# Tuning a nanobody against a DUF1488 protein, one swap at a time

The surface this nanobody covered was a stretch of β-strands and adjoining loops, where an exposed tryptophan and several aliphatic side chains lay among polar residues. It belongs to the target, a DUF1488 domain-containing protein from Alcaligenaceae. All structures and outcomes here were computed rather than measured, with each swap judged by how a model rated the predicted interface.

Target sequence: MSVNNIVINDNAVNDRSAHVIWFEAAAGERTIQAGVSWEVLRARFGAGVEEASLLDAYHGHRRTLHALAERKFRESHPLPVLLSSADFPSERAGR

Starting nanobody: QVQLVESGGGLVQAGGSLRLSCAASGFTVSTNWMGWYRQAPGKQRELVAAIFPNGRTIYADFVKGRFTISRGNAKNTVYLQMNSLSVEDTAVYYCATVRPSRDGSVLQIYWGQGTQVTVSS

Folding the sequences together gives this model.
């Protein structure tokens, strides 16, 4: 039986003023606060314009978003960790 | 333009209380993520407490139930009630919010100028 010493809040919060979905992630033994922009969710994760669609896109890609938040936290130590389009490399068509 | 002005800091004896205020302009406190941070000399700035648009609150582990973040909508102000203060709480306290950049491509943290809290034994 595994023992988990970290409890994170799985509920995300939509922020209509900042255009962000706020969430909690883990970095080792720490709980970290993070946010992902609506722009990223729409451009990269299939979200539409409505709040429910933004939250669905977040939840459907939680593993990826949590991993990126942890990585960015370890590189720069900002809180809250902010994930915007600059944190996602552009996909270039090999054409 | 976003402005955040902190007040309410000062000198207080250990075990005492202070209430910090952060008056905001250029946006509406009740619909924004708002945070309190602190920075002691020689240390990195660290999150103390935050309140989300839906009213949910979070606190750093070191708060241990001693501080409370809240909003006063009539004054567009966020507060930090600090109780049972100790010397380790001595720091400059900053109010913060997160907003998109002008073109929306980057999220940025906006800071006030800070208010000093000094706890003496």
């Amino acid at each position: 039986m595994s023992v988990n010493n970290i409890v994170i809040n799985d509920n995300a919060v939509n922020d209509r003023s900042a255009h962000v979905i706020w969430f909690e992630a883990a970095a080792g033994e720490r709980t970290i606060q993070a946010g992902v922009s609506w722009e990223v969710l729409r451009a990269r994760f299939g979200a539409g314009v409505e709040e429910a669609s933004l939250l669905d896109a977040y939840h459907g890609h939680r593993r990826t978003l949590h991993a990126l938040a942890e990585r960015k936290f370890r590189e720069s130590h900002p809180l809250p960790v902010l994930l915007s389009s600059a944190d996602f490399p552009s996909e270039r068509a090999g054409r | 333009q976003v402005q955040l002005v902190e007040s309410g800091g000062g000198l207080v004896q250990a075990g005492g209380s202070l209430r910090l205020s952060c008056a905001a302009s250029g946006f509406t406190v009740s619909t924004n993520w708002m945070g309190w941070y602190r920075q002691a000399p020689g240390k990195q700035r660290e999150l103390v407490a935050a309140i989300f648009p839906n009213g949910r609150t979070i606190y750093a582990d070191f708060v241990k139930g001693r501080f409370t973040i809240s909003r006063g909508n009539a004054k567009n102000t966020v507060y930090l009630q600090m109780n049972s203060l100790s010397v380790e709480d001595t720091a400059v306290y900053y109010c913060a919010t997160v907003r998109p950049s002008r073109d929306g491509s980057v999220l940025q943290i906006y800071w006030g100028q800070g208010t000093q809290v000094t706890v003496s034994s």

Numbering runs sequentially along each chain rather than following an antibody scheme. Each design made one swap in the reference, meaning the best nanobody up to that point.

## Trp33Ile

With isoleucine replacing Trp33 in the nanobody's CDR1, the design ranked far worse than the start. The tryptophan had rested against target Trp22 and Pro80, and its backbone had hydrogen-bonded to target Asp15. The variant could not be placed reliably, so a loss of that packing is only a plausible explanation.

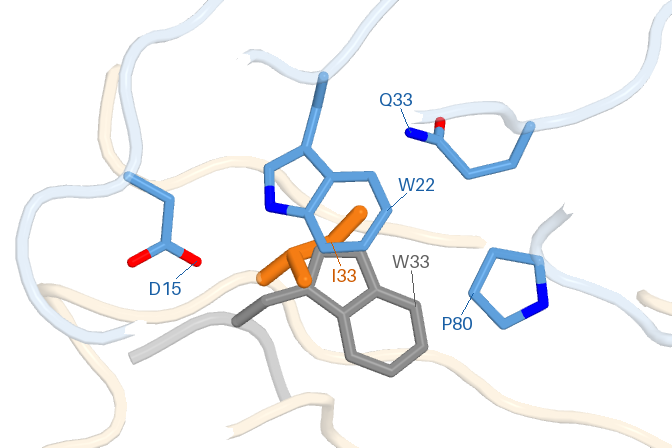
Trp33Ile, with the old side chain in gray, the new one in orange, and target Asp15, Trp22, Gln33 and Pro80 in blue. In every panel, a dashed line is a polar contact in that particular model; some don't hold up in repeat predictions, and the text doesn't count them.

## Trp33Phe

Phenylalanine at the same position left predicted affinity about level. It still met target Trp22 and Pro80, although the backbone bond to target Asp15 disappeared and nanobody Phe52 lost touch with target Val13. A smaller aromatic ring apparently sufficed, but with no gain, tryptophan stayed.

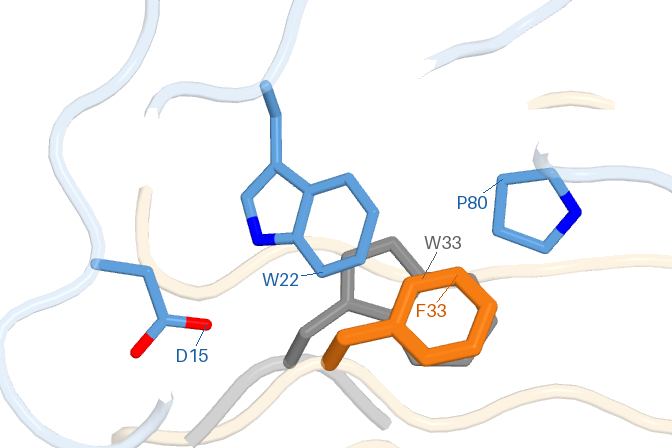
Trp33Phe beside target Asp15, Trp22 and Pro80.

## Val106Ser

In CDR3, Val106Ser made little difference to the ranking. Valine had only grazed target Ser84, and serine found no lasting partner, as might be expected at the rim of an interface. Elsewhere, nanobody Pro100 picked up a contact with target His19.

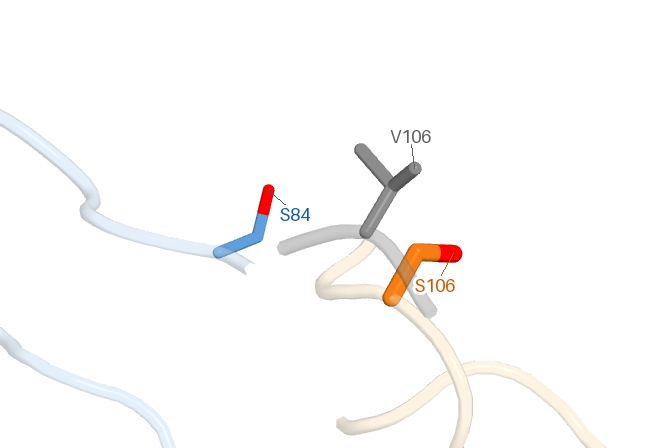
Val106Ser near target Ser84.

## Pro100Asp

Predicted affinity was lower with Pro100Asp, also in CDR3. Proline had leaned on target Ala18. Aspartate kept that contact and added packing and a hydrogen bond with target His19, while nanobody Leu107 reached target Ser84. These gains do not explain the decline. Proline may have braced the loop, or the new charge may have been costly to pull out of water.

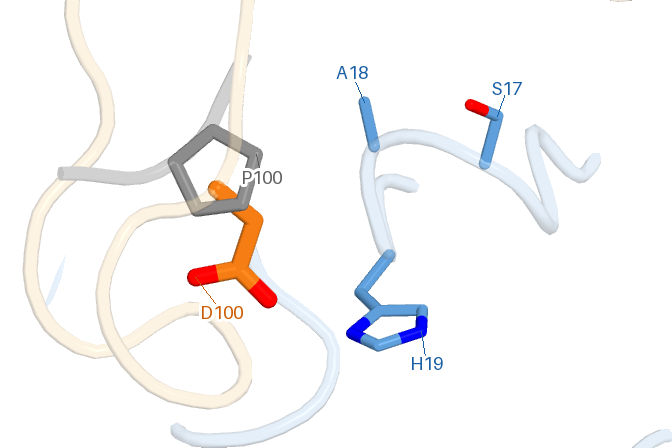
Pro100Asp with target Ser17, Ala18 and His19.

## Asn32Ser

The CDR1 swap Asn32Ser ranked far better, and this design became the reference. Both residues hydrogen-bonded to target Ser17, so the visible differences lay elsewhere. Nanobody Val98 now touched target Ala18 and nanobody Arg99 bonded to the backbone of target Ser17, though nanobody Phe52 left target Val13. The shorter side chain may have let CDR3 settle closer to the target loop carrying Ser17 and Ala18.

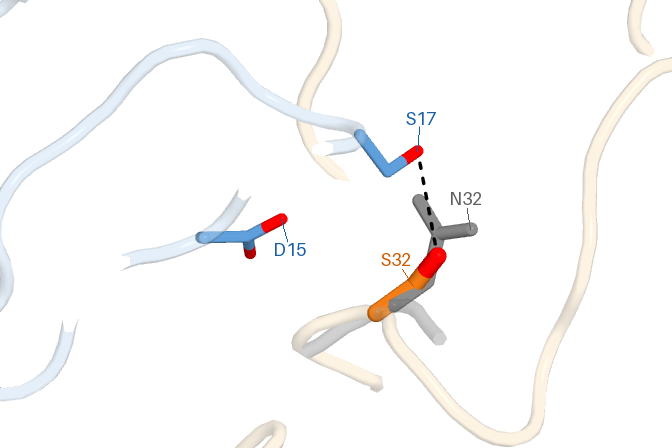
Asn32Ser beside target Asp15 and Ser17.

## Val106Trp

Placing tryptophan at CDR3 position 106 gave a design on a par with the new reference. Where valine had brushed target Ser84, the much larger ring merely skimmed target Ser84 and Ala86. With serine and tryptophan both tolerated, this position seemed to contribute little.

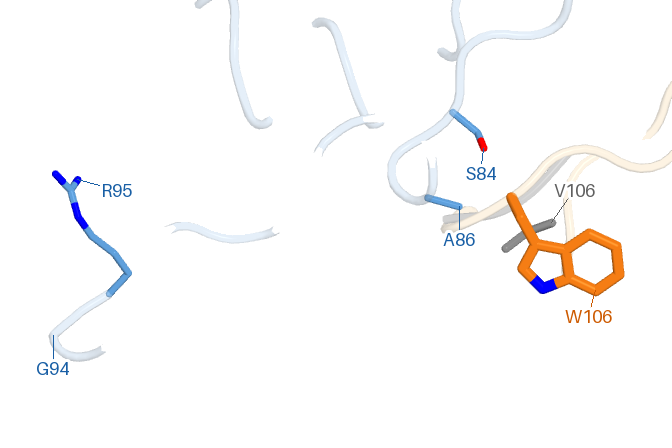
Val106Trp with target Ser84, Ala86, Gly94 and Arg95.

## Gln108Tyr

Further along CDR3, Gln108Tyr gave higher predicted affinity and was carried forward alongside Ser32. Neither glutamine nor tyrosine made a consistent contact with the target, so the contacts offer no explanation. An indirect effect on loop shape is possible.

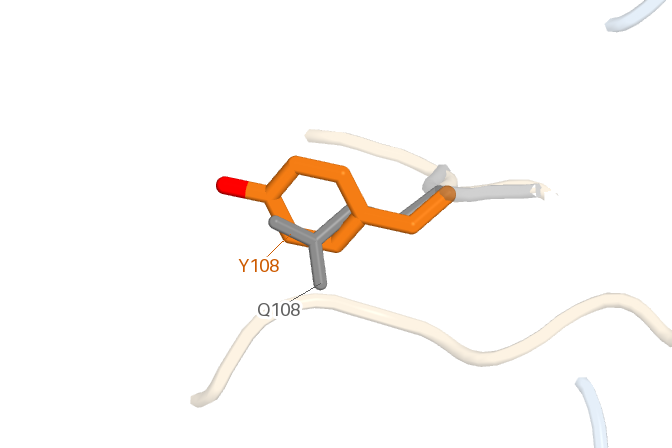
Gln108Tyr, with no target residue close enough to be drawn.

## Arg99Lys

Exchanging CDR3 Arg99 for lysine left the ranking essentially unchanged. Arginine had hydrogen-bonded to both the side chain and the backbone of target Ser17, whereas lysine kept only the side-chain bond. A long, positively charged donor seemed adequate in either form, and arginine remained.

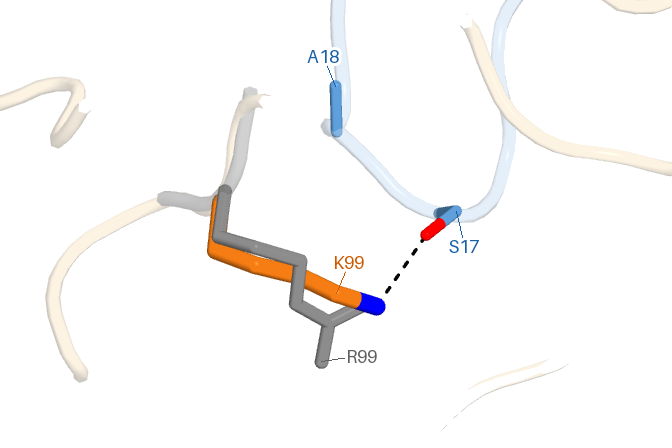
Arg99Lys next to target Ser17 and Ala18.

## Trp33Glu

Back in CDR1, Trp33Glu ranked far worse. The nanobody adopted a different pose, in which glutamate touched target Leu79 and the old contacts with target Asp15, Trp22 and Pro80 were gone. A flexible, charged side chain was probably a poor substitute for a broad ring against this largely nonpolar patch.

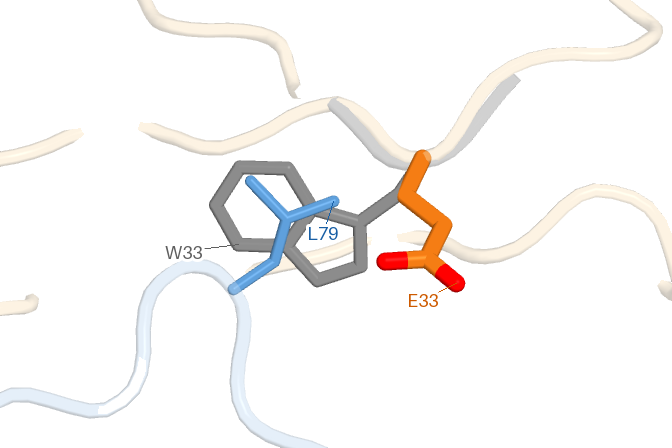
Trp33Glu near target Leu79, with the old binder laid onto the new pose.

## Ile58Leu

Predicted affinity held steady when CDR2 Ile58 became leucine. Both isomers lay against target Gln33, suggesting that the position of the branch mattered little. A hydrogen bond from the backbone of nanobody Ser105 to target Ser84 dropped out at no evident cost.

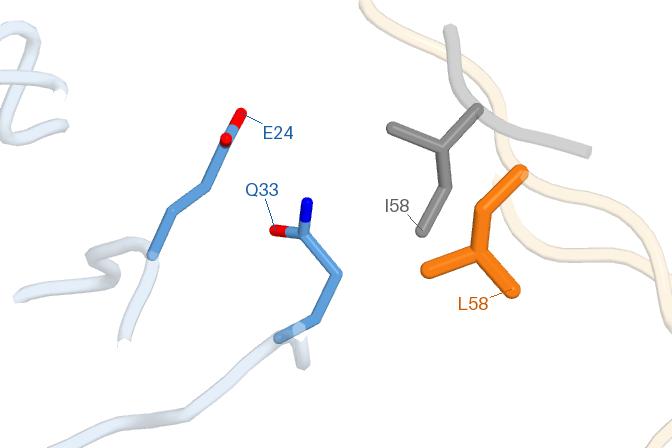
Ile58Leu beside target Glu24 and Gln33.

## Trp33Tyr

The design with tyrosine at CDR1 position 33 ranked about level with the reference. Tyrosine reproduced tryptophan's packing against target Trp22 and Pro80 and its backbone bond to target Asp15, though nanobody Ser105 lost its bond to target Ser84. Again, an aromatic face appeared to matter more than the particular ring.

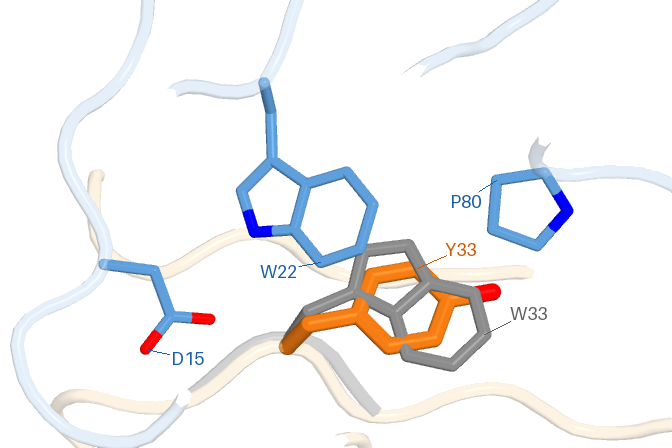
Trp33Tyr with target Asp15, Trp22 and Pro80.

## Leu107His

Histidine in place of CDR3 Leu107 lowered predicted affinity. Leucine had nestled among target Val20, Ser37, Leu82 and Ser84. Histidine still touched target Val20 and Leu82 and formed hydrogen bonds with target Ser84 and the backbone of target Ala18, but it no longer reached target Ser37.

Its neighbors changed too. Nanobody Ser105 traded its bond to target Ser84 for one to target Ala86, while nanobody Pro100 and Ile109 lost target His19 and Leu82, respectively. The new polar bonds apparently could not make up for leucine's nonpolar fit.

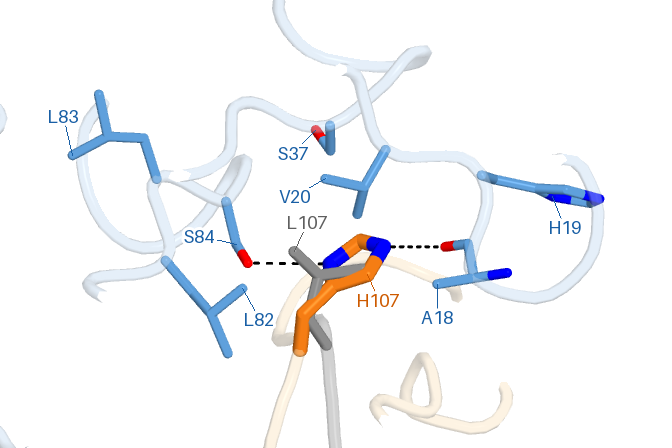
Leu107His among target Ala18, His19, Val20, Ser37, Leu82 and Ser84.

## Ile58Phe

Ile58Phe, in CDR2, ranked about the same as the reference. The ring lay against target Gln33 as isoleucine had, so extra nonpolar bulk seemed to buy nothing. Nanobody Arg56 exchanged its salt bridge with target Glu24 for a hydrogen bond to the backbone of target Asn11, and nanobody Ser105 let go of target Ser84.

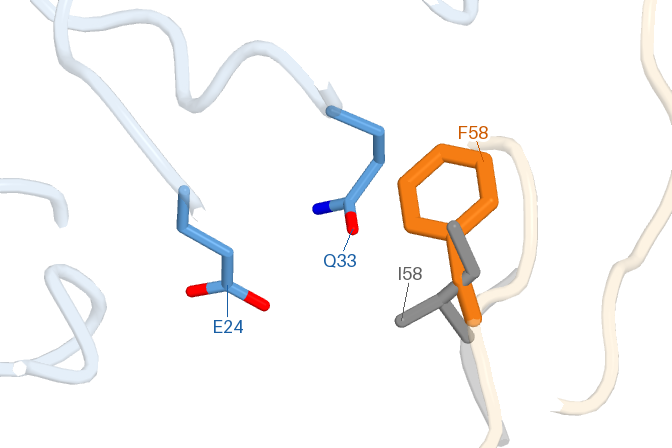
Ile58Phe near target Glu24 and Gln33.

## Ile58Asn

With asparagine at position 58, the design ranked better, and Asn58 joined Ser32 and Tyr108 in the reference. Asparagine kept the packing against target Gln33 and added a hydrogen bond to it. Amides can both donate and accept such bonds, which may explain the advantage over isoleucine, leucine and phenylalanine.

Elsewhere, nanobody Phe27 came to rest on target Ser17, nanobody Ser32 lost its bond to that residue, and nanobody Ile109 parted from target Leu82.

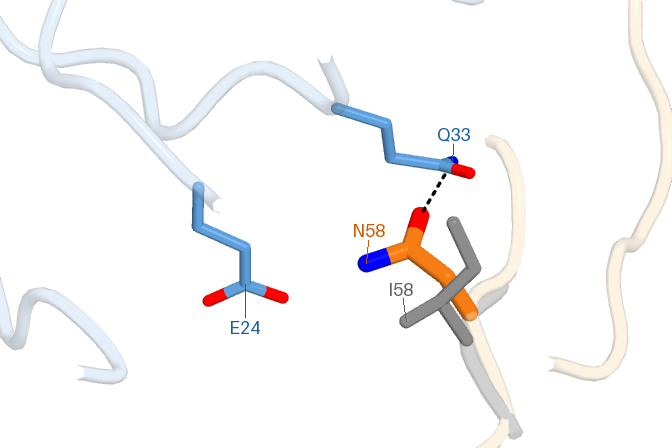
Ile58Asn with target Glu24 and Gln33.

## Trp33Phe on the updated reference

Repeated in this background, Trp33Phe left predicted affinity much as it was. Phenylalanine preserved the contacts with target Trp22 and Pro80, and this time the backbone bond to target Asp15 as well. Since it matched tryptophan with or without that bond, ring packing looked like the more important feature.

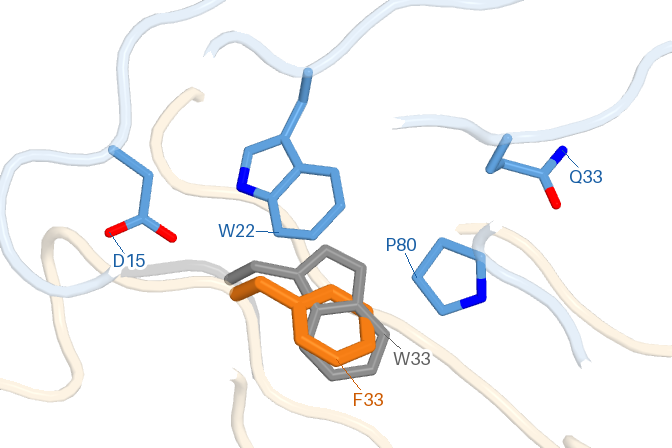
Trp33Phe among target Asp15, Trp22, Gln33 and Pro80.

## Trp33Leu

Leucine at the same CDR1 position ranked worse. It retained the backbone bond to target Asp15 and the contact with target Trp22, but missed target Pro80. Hydrophobicity alone seemed insufficient, as only the aromatic side chains had spanned both target rings.

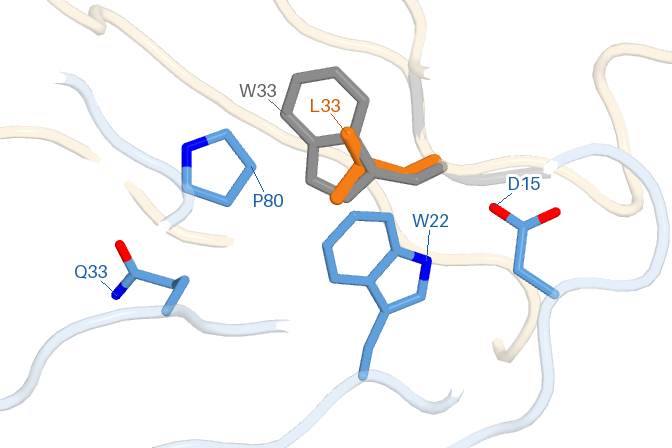
Trp33Leu beside target Asp15, Trp22, Gln33 and Pro80.

## Phe52Val

Shrinking CDR2 Phe52 to valine had no clear effect on the ranking. Phenylalanine had touched target Trp22 and Gln33, and valine reached only the former. Nanobody Phe27 and Pro53 also lost contact with target Ser17 and Trp22, respectively. A smaller nonpolar residue appeared to be enough here, though the reference kept phenylalanine.

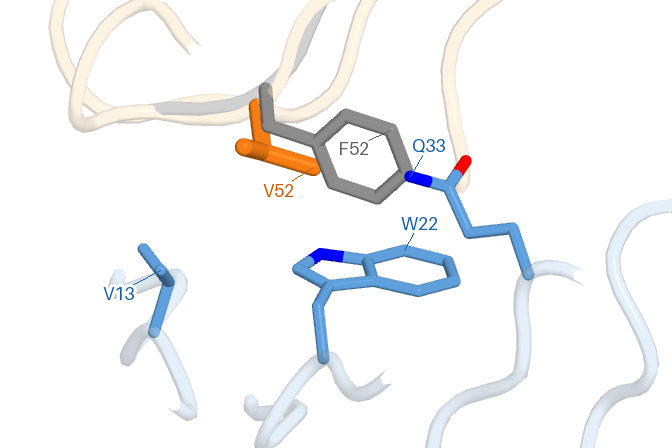
Phe52Val with target Val13, Trp22 and Gln33.

## Pro53Asn

Next door in CDR2, Pro53Asn gave lower predicted affinity. Proline had fitted against target Val13, Asp15 and Trp22. Of these, asparagine kept only Asp15, while adding a hydrogen bond to the backbone of target Asn14.

Nanobody Ser32, Arg56 and Ile109 gained contacts with target Ser17, Asn11 and Leu82, respectively, and nanobody Phe27 left target Ser17. The gains apparently did not offset the loss of proline's compact packing or its restraint on the backbone.

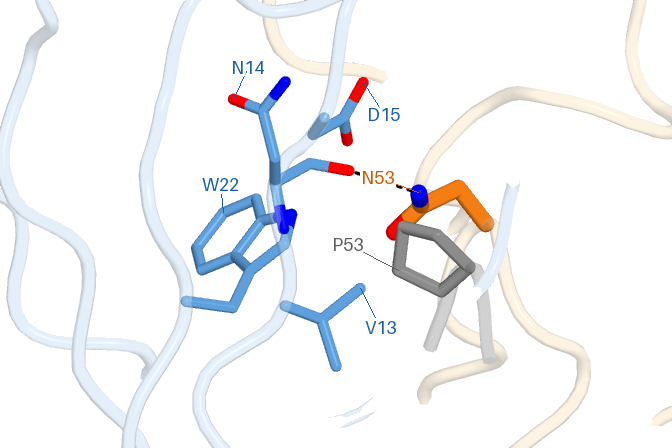
Pro53Asn near target Val13, Asn14, Asp15 and Trp22.

## Pro53Ile

Isoleucine at position 53 ranked worse than the reference. It touched only target Val13, giving up target Asp15 and Trp22, and nanobody Phe27 again left target Ser17. Because both a polar and a nonpolar replacement fell short, proline's shape or rigidity was probably what counted.

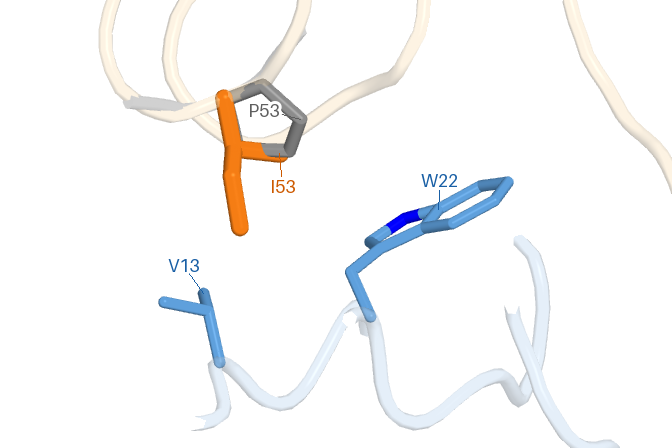
Pro53Ile beside target Val13 and Trp22, with the old binder laid onto the new pose.

## Asn32Ser/Ile58Asn/Gln108Tyr

The best design overall carried Asn32Ser/Ile58Asn/Gln108Tyr. It ranked far better than the start, and its interface was predicted with confidence.

Final nanobody: QVQLVESGGGLVQAGGSLRLSCAASGFTVSTSWMGWYRQAPGKQRELVAAIFPNGRTNYADFVKGRFTISRGNAKNTVYLQMNSLSVEDTAVYYCATVRPSRDGSVLYIYWGQGTQVTVSS

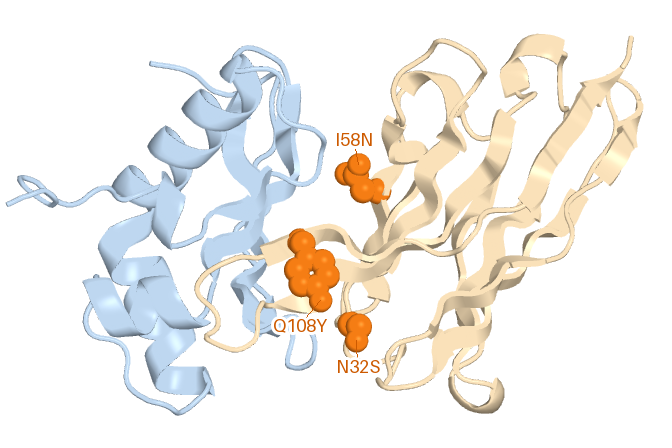
The whole final complex, with the target in pale blue, the nanobody in pale orange and the side chains of Asn32Ser/Ile58Asn/Gln108Tyr as orange spheres.

## What this target wants from a binder

The predictions favored a nonpolar core built around target Trp22. Nanobody position 33 needed an aromatic ring spanning target Trp22 and Pro80, and tryptophan, phenylalanine and tyrosine served about equally. Proline was preferred at nanobody position 53, against target Val13, Asp15 and Trp22, and at position 100, against target Ala18 and His19. Leucine at nanobody position 107 suited the patch around target Val20 and Leu82.

Around that core, the predictions favored a small serine at nanobody position 32, near target Ser17, and an asparagine at 58 that could hydrogen-bond to target Gln33. Tyrosine at 108 helped without a steady contact. Nanobody positions 52, 99 and 106 tolerated the replacements tried.

The swaps to avoid, by these predictions, were aliphatic or acidic residues at 33, asparagine or isoleucine at 53, aspartate at 100 and histidine at 107. Several of those added hydrogen bonds and still ranked worse, which suggests that a new polar contact is worth having when it preserves the packing and loop shape already in place.